Fitting a nanobody to a helical patch on holo-[acyl-carrier-protein] synthase

How do you cover greasy side chains when charged ones sit right beside them? Hydrophobic groups gain from leaving water, whereas charges pay for it unless they find a partner. That was the problem posed by a mostly helical patch on our target, bacterial holo-[acyl-carrier-protein] synthase. Every structure here was computed, and every verdict on binding was predicted from a modelled interface rather than measured.

The target sequence: MALNSGIDVISITRIRNAARSARFLERVFTRGELDYAYSKRDPHRHLAGRFAAKEACLKALRGSNQGAVSFKDIEVVKRDGGRPAITLGPTAKELLGTKKAHLSISYSGDIALAFVSIA

The starting nanobody: DVQLVESGGGLVQAGGSLRLSCAASGFYFHIFDMYWGRQAPGKGREWVSGIKWTGTDTAYASSVKGRFTISRDNAKNTLYLQMNNLKPEDTALYYCAKPKRVDLDNLGGVKNAYWGQGTQVTVSS

Co-folded model of the target and the binder:
């Protein structure tokens, strides 16, 4: 039996330091994710949550097509009621078929944590 | 607050060169595409050039392509416009512009933006 889940934990401070680089931001985040995060009082908290979500999602895909799915193929969006959710590009969506990625993000101190379940 | 302060304008002979600077503050400069526009006497404001936030892509109005070069220094929060082979028709007030949102993806124009006060460029025959 294989589990289709992933978890990731990231330091908000590490993301804040990396976010000084436009190249890092461009490689990791979609423009929509940047627009959302930089509209907030603490952008780096929101970037860290999204980074963790992307990492958790990649882990949940179980690496069966490692290298075929990138950070930008995974987008964290806001859905009804402000809940974060994952939207997948064509390559990642093809891997999921009829399944869906379910996302939860939590914060404590300098830590952002994300959990992704594919079912 | 968003502030955009242009400098480097002046009076120059046709065929000459000028380099404009735009000092930016009050926002995260390195995540925004940036633009130059201009307004000639008696005319509307026209888009001149745009540059991606990473500095990797640029776009130019056909009237200035090959003569003007846009660039940016994200460490100094500064946008530049190198203007070569200037013509009298380049005489205008030149503005830098910051779009209001990061998700604009059209370097060929910007309509919903913060604009600076401008720097005057006058090209004599």

Residues were numbered sequentially along each chain, with no antibody numbering scheme. In each round, mutations were made in the best design so far, the incumbent, and judged against it.

Round 1. We began in CDR3 with V102Y. The valine lay against target D35, and its backbone hydrogen-bonded to target R31 and D35. The model suggested that V102Y left affinity lower than before. The variant could not be placed reliably; perhaps the ring was too bulky to let that backbone approach the helix.

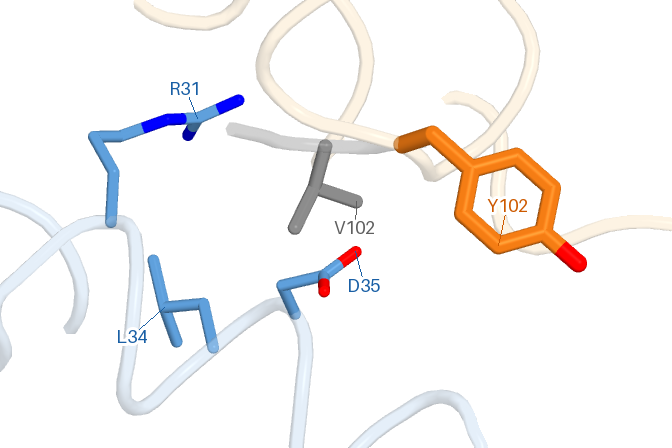
V102Y on the earlier design's pose, with the old side chain gray, the new one orange, and target R31, L34 and D35 blue. These views use one predicted model apiece and draw its polar contacts as dashes; a bond that most other predictions lack is treated as absent in the text.

Round 2. Next door, R101L replaced an arginine that formed a salt bridge with target D35. Under this mutation, predicted affinity moved downward. No convincing complex emerged, plausibly because leucine offered the carboxylate neither charge nor hydrogen bonds.

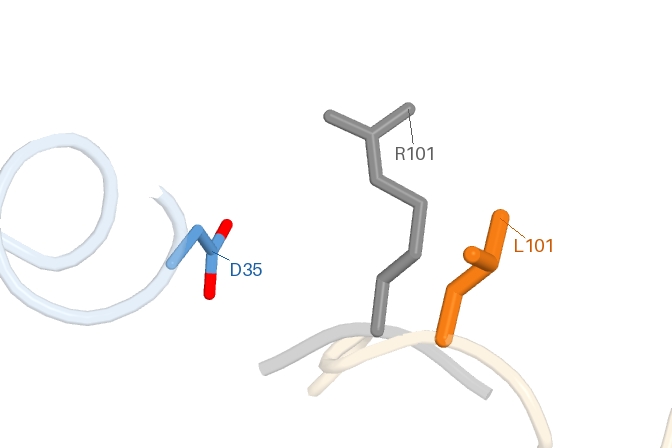
R101L beside target D35.

Round 3. In CDR1, Y28F took the hydroxyl off a ring resting on target Y38 and P43. Swapped into the incumbent, it impaired predicted binding, and the pose became uncertain. The hydroxyl had no identified partner, so the contacts did not explain the loss.

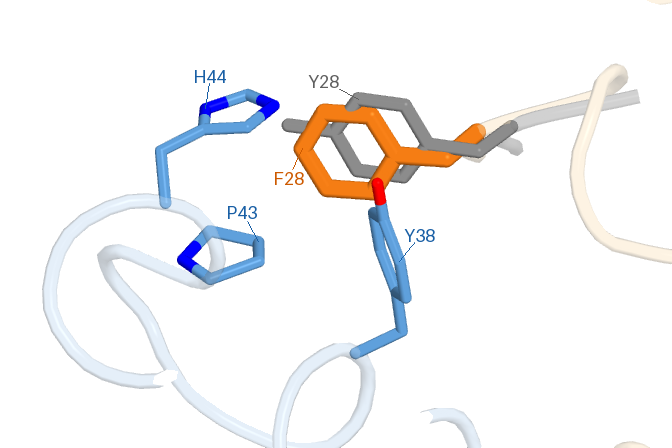
Y28F with target Y38, P43 and H44.

Round 4. D103F replaced a CDR3 aspartate that leaned on target R31 and D35. The model suggested that affinity stayed about where it was. The pose shifted: F103 met target E26 and L34, with a backbone hydrogen bond to R31. Target R31 also gained a salt bridge to binder D105 but came near the like charge of binder R101. Meanwhile, binder W53 lost target L25 and L34, and binder T54 lost target E26. Gains and losses apparently cancelled, and the mutation was not kept.

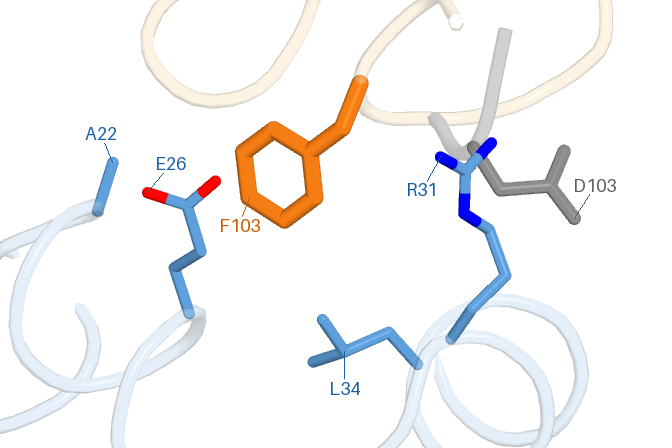
D103F, with the old binder laid onto the new pose, among target A22, E26, R31 and L34.

Round 5. H30L+D33N+T54D+V102P spanned all three loops. Binder H30 hydrogen-bonded to the backbone of target A19, D33 grazed target R31, T54 touched target A22 and E26, and V102 made its backbone bonds to target R31 and D35. Under this combination, computed affinity fell, leaving no dependable pose. Proline lacks a backbone hydrogen to donate, and D54 might have repelled target E26, but no single mutation could be blamed.

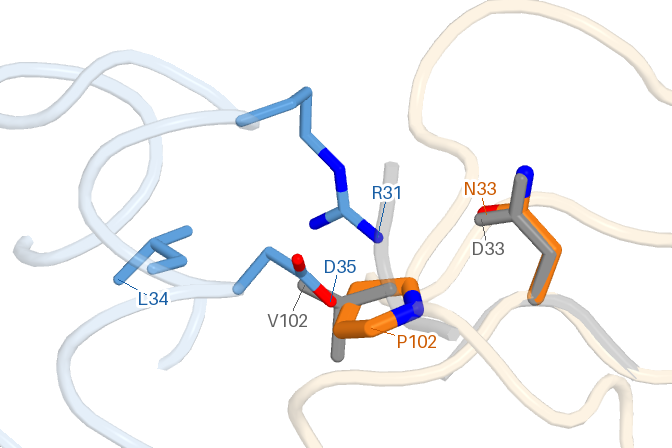
V102P+D33N on the earlier design's pose, with target R31, L34 and D35.

Round 6. W53Q changed the CDR2 tryptophan that spread across target A22, L25, E26, R31 and L34. Introduced into the incumbent, it weakened modelled binding. The new contacts could not be resolved, but a polar amide probably made a poor cover for the alanine and leucines.

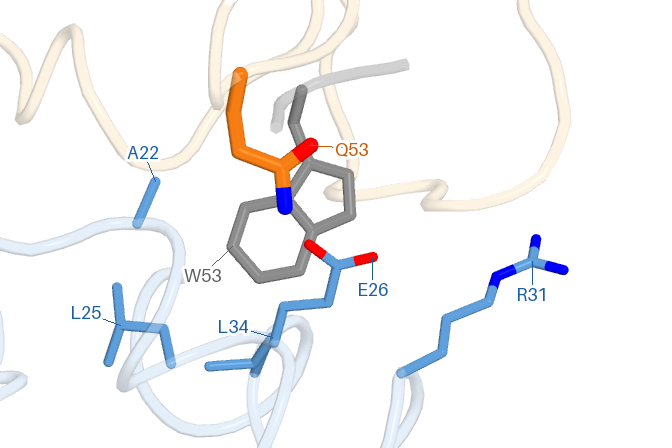
W53Q among target A22, L25, E26, R31 and L34.

Round 7. T54W put an indole where a small threonine met target A22 and E26. The model suggested that this left affinity lower, and it gave no trustworthy pose. There may have been too little room for a second tryptophan beside binder W53.

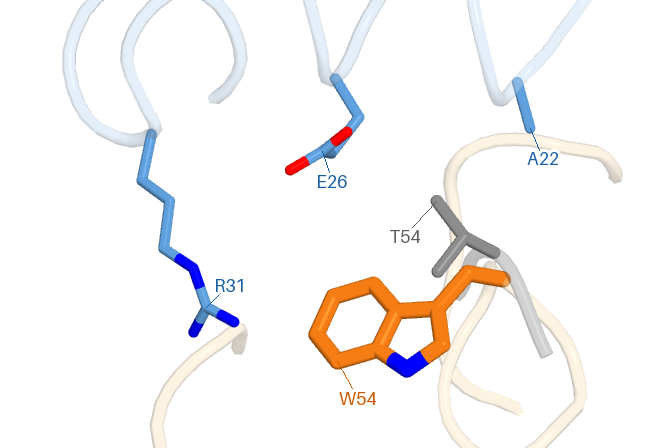
T54W with target A22, E26 and R31.

Round 8. T54N exchanged the same threonine, on target A22 and E26, for something closer in size. Under T54N, predicted affinity declined, with no clear placement. Bulk alone therefore seemed insufficient to explain this position; both replacements lacked threonine's compact, branched shape.

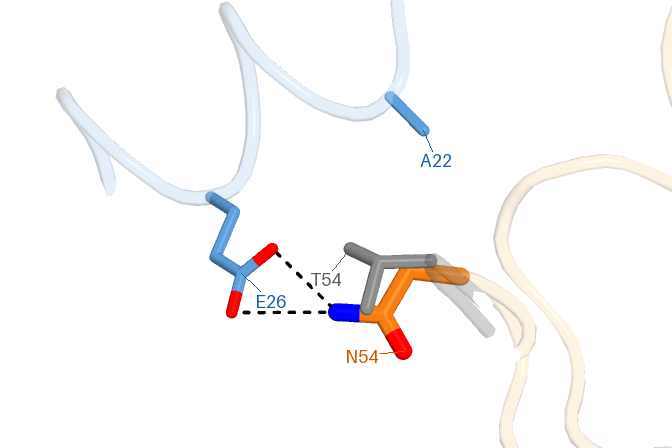
T54N beside target A22 and E26.

Round 9. Y28M traded the ring on target Y38 and P43 for a flexible thioether. In the incumbent, this swap impaired computed binding and left the geometry unsettled. Taken with Y28F, it suggested that hydrophobicity alone could not stand in for tyrosine.

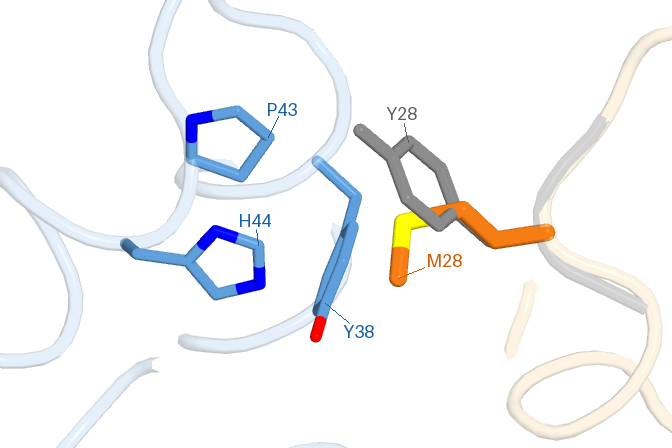
Y28M on the earlier design's pose, with target Y38, P43 and H44.

Round 10. I31W enlarged the CDR1 isoleucine that touched target Y38. The model put affinity lower than before. With no reliable complex to inspect, crowding against the helix was only a reasonable guess.

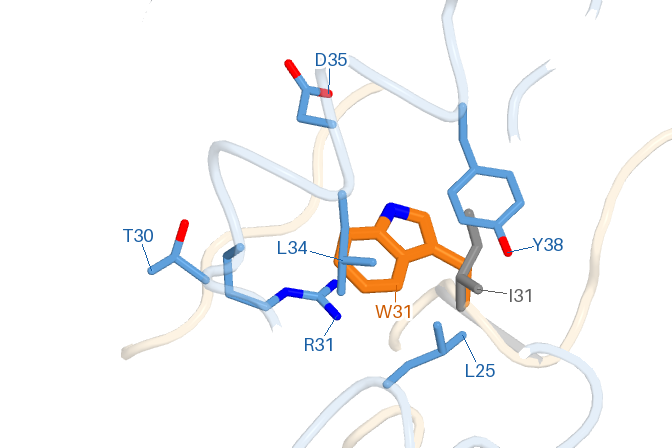
I31W on the earlier design's pose, with target L25, T30, R31, L34, D35 and Y38.

Round 11. Y28G+W53M+T54V+R101K altered the ring on target Y38 and P43, both CDR2 residues over target A22 and E26, and the salt bridge to target D35. Under these mutations, expected affinity dropped, and no pose was convincing. Removing the tyrosine ring or shortening the cation could have mattered, but the round did not separate the four effects.

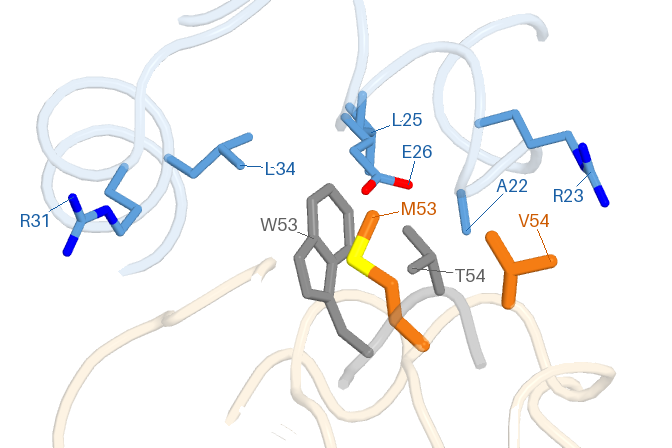
W53M+T54V with target A22, R23, L25, E26, R31 and L34.

Round 12. Y28T+R101Y+V102I+D103Y changed that same tyrosine and the CDR3 stretch facing target R31 and D35. Swapped into the incumbent, the set reduced predicted binding, without a credible placement. Both the CDR1 ring and the charge at 101 were gone, though their shares of the loss were unknown.

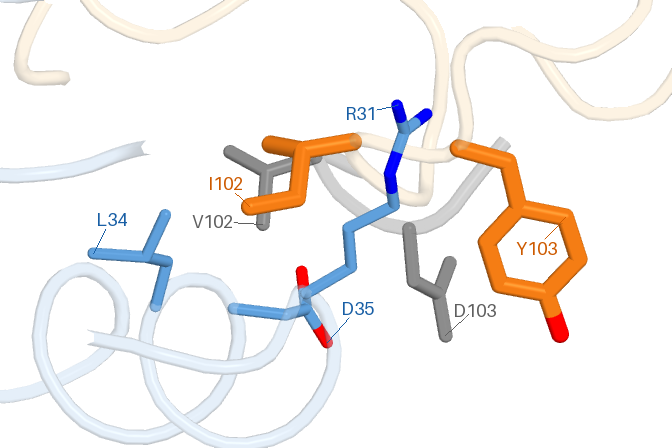
V102I+D103Y with target R31, L34 and D35.

Round 13. Y28F+T54G+V102K+D103I replaced residues touching target Y38 and P43 from CDR1, A22 and E26 from CDR2, and R31 and D35 from CDR3. The model suggested lower affinity and could not settle the pose. Y28F had already lost alone, so we learned little about its companions.

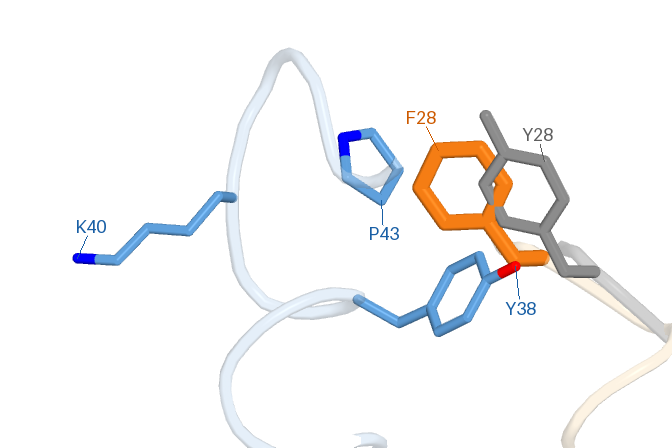
Y28F with target Y38, K40 and P43.

Round 14. R101Y, now on its own, replaced the arginine paired with target D35. Under it, modelled affinity moved downward, and the contacts were uncertain. Leucine and tyrosine had both fallen short here, which pointed toward the missing positive charge.

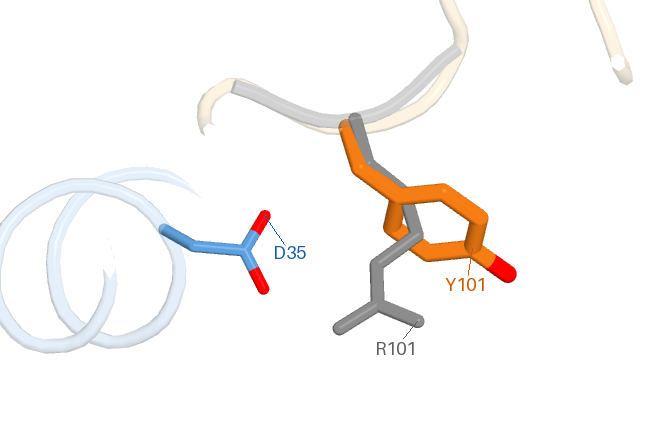
R101Y beside target D35.

Round 15. W53M, also alone, replaced the indole over target A22, L25, E26, R31 and L34. Swapped into the incumbent, still the starting design, it greatly boosted predicted binding and was carried forward. Methionine reached the same residues. In addition, binder K52 formed a salt bridge with target E26, binder H30 met target A22, and binder R101 added packing against target D35. A slimmer, flexible hydrophobe may have let the loops settle closer, a benefit apparently masked by the other mutations in round 11.

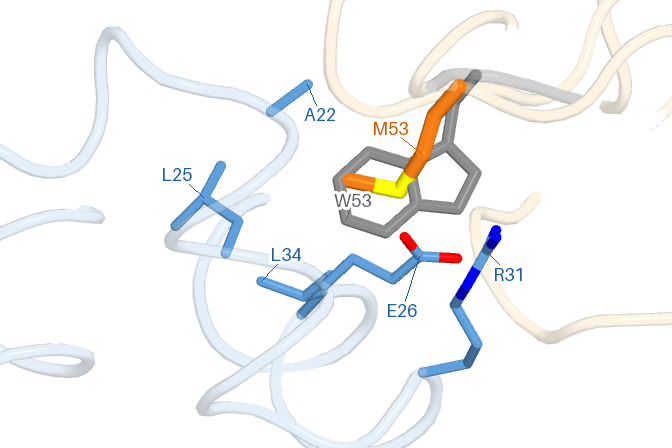
W53M among target A22, L25, E26, R31 and L34.

Round 16. I31V trimmed one carbon from the isoleucine against target Y38. The model suggested that this left affinity higher than before, and the variant became the incumbent. Valine retained that contact, while binder Y28 now also reached target H44. Together with I31W, this implied that less bulk here helped CDR1 seat itself.

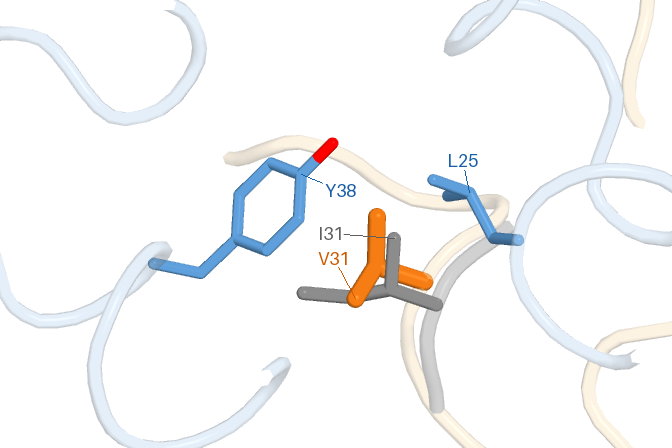
I31V with target L25 and Y38.

Round 17. Next came K52S+M53F+D57E+V102I. In the incumbent, K52 by now only brushed target E26 and R31, M53 rested on target A22 and L25, and D57 had no lasting contact. V102 lay against target L34 and D35, with a backbone hydrogen bond to the latter. Under these mutations, predicted affinity moved upward, and all four were kept. F53 covered target A22, E26, R31 and L34. I102 nestled against target R31, L34, D35 and Y38, with backbone bonds to R31 and D35. Neither S52 nor E57 engaged the target consistently. Broader packing was a plausible cause, though no mutation was isolated.

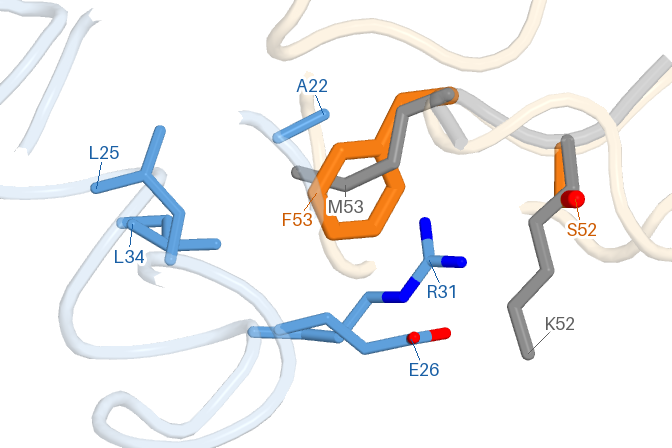
M53F+K52S with target A22, L25, E26, R31 and L34.

Round 18. Y28N put a short amide in place of the ring spanning target Y38, P43 and H44. Swapped into the incumbent, it impaired computed binding and was dropped. Asparagine touched only target Y38, presumably lacking the reach for the others.

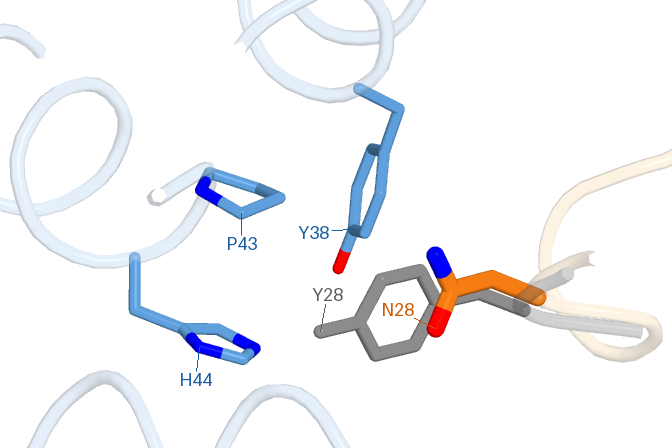
Y28N with target Y38, P43 and H44.

The best design overall was thus that of round 17, carrying I31V+K52S+W53F+D57E+V102I. Its predicted binding was far better than the start's, and its confidently modelled interface included a salt bridge from binder D33 to target R31.

Its sequence: DVQLVESGGGLVQAGGSLRLSCAASGFYFHVFDMYWGRQAPGKGREWVSGISFTGTETAYASSVKGRFTISRDNAKNTLYLQMNNLKPEDTALYYCAKPKRIDLDNLGGVKNAYWGQGTQVTVSS

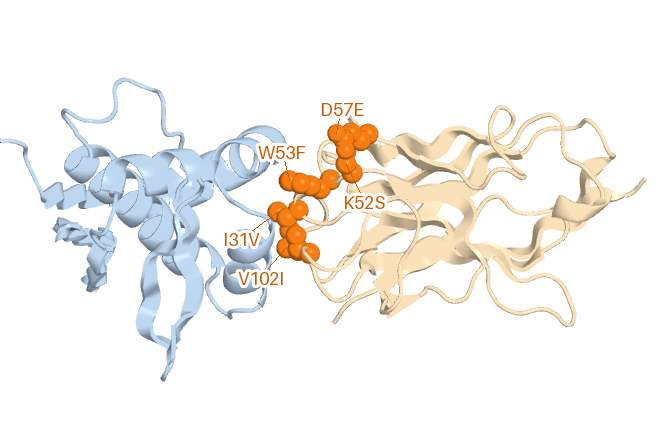
The whole final complex, with the target pale blue, the binder pale orange, and side chains that differ from the start as orange spheres.

So what did this target want? In the binder's CDR1, the predictions favored tyrosine at 28 across target Y38, P43 and H44, and a small branched valine at 31. In CDR2, they favored threonine at 54 and a hydrophobe smaller than tryptophan at 53: methionine, or phenylalanine in combination with other mutations. In CDR3, they favored arginine at 101 opposite target D35, and a branched aliphatic residue at 102 with its backbone bonded to target R31 and D35. Binder H30 and D33 added polar contacts but were never tested alone, while 103 tolerated phenylalanine. The changes to avoid, by these predictions, were replacing Y28, neutralizing 101, putting a polar amide at 53 or 54, and bringing large rings into 31, 54 or 102.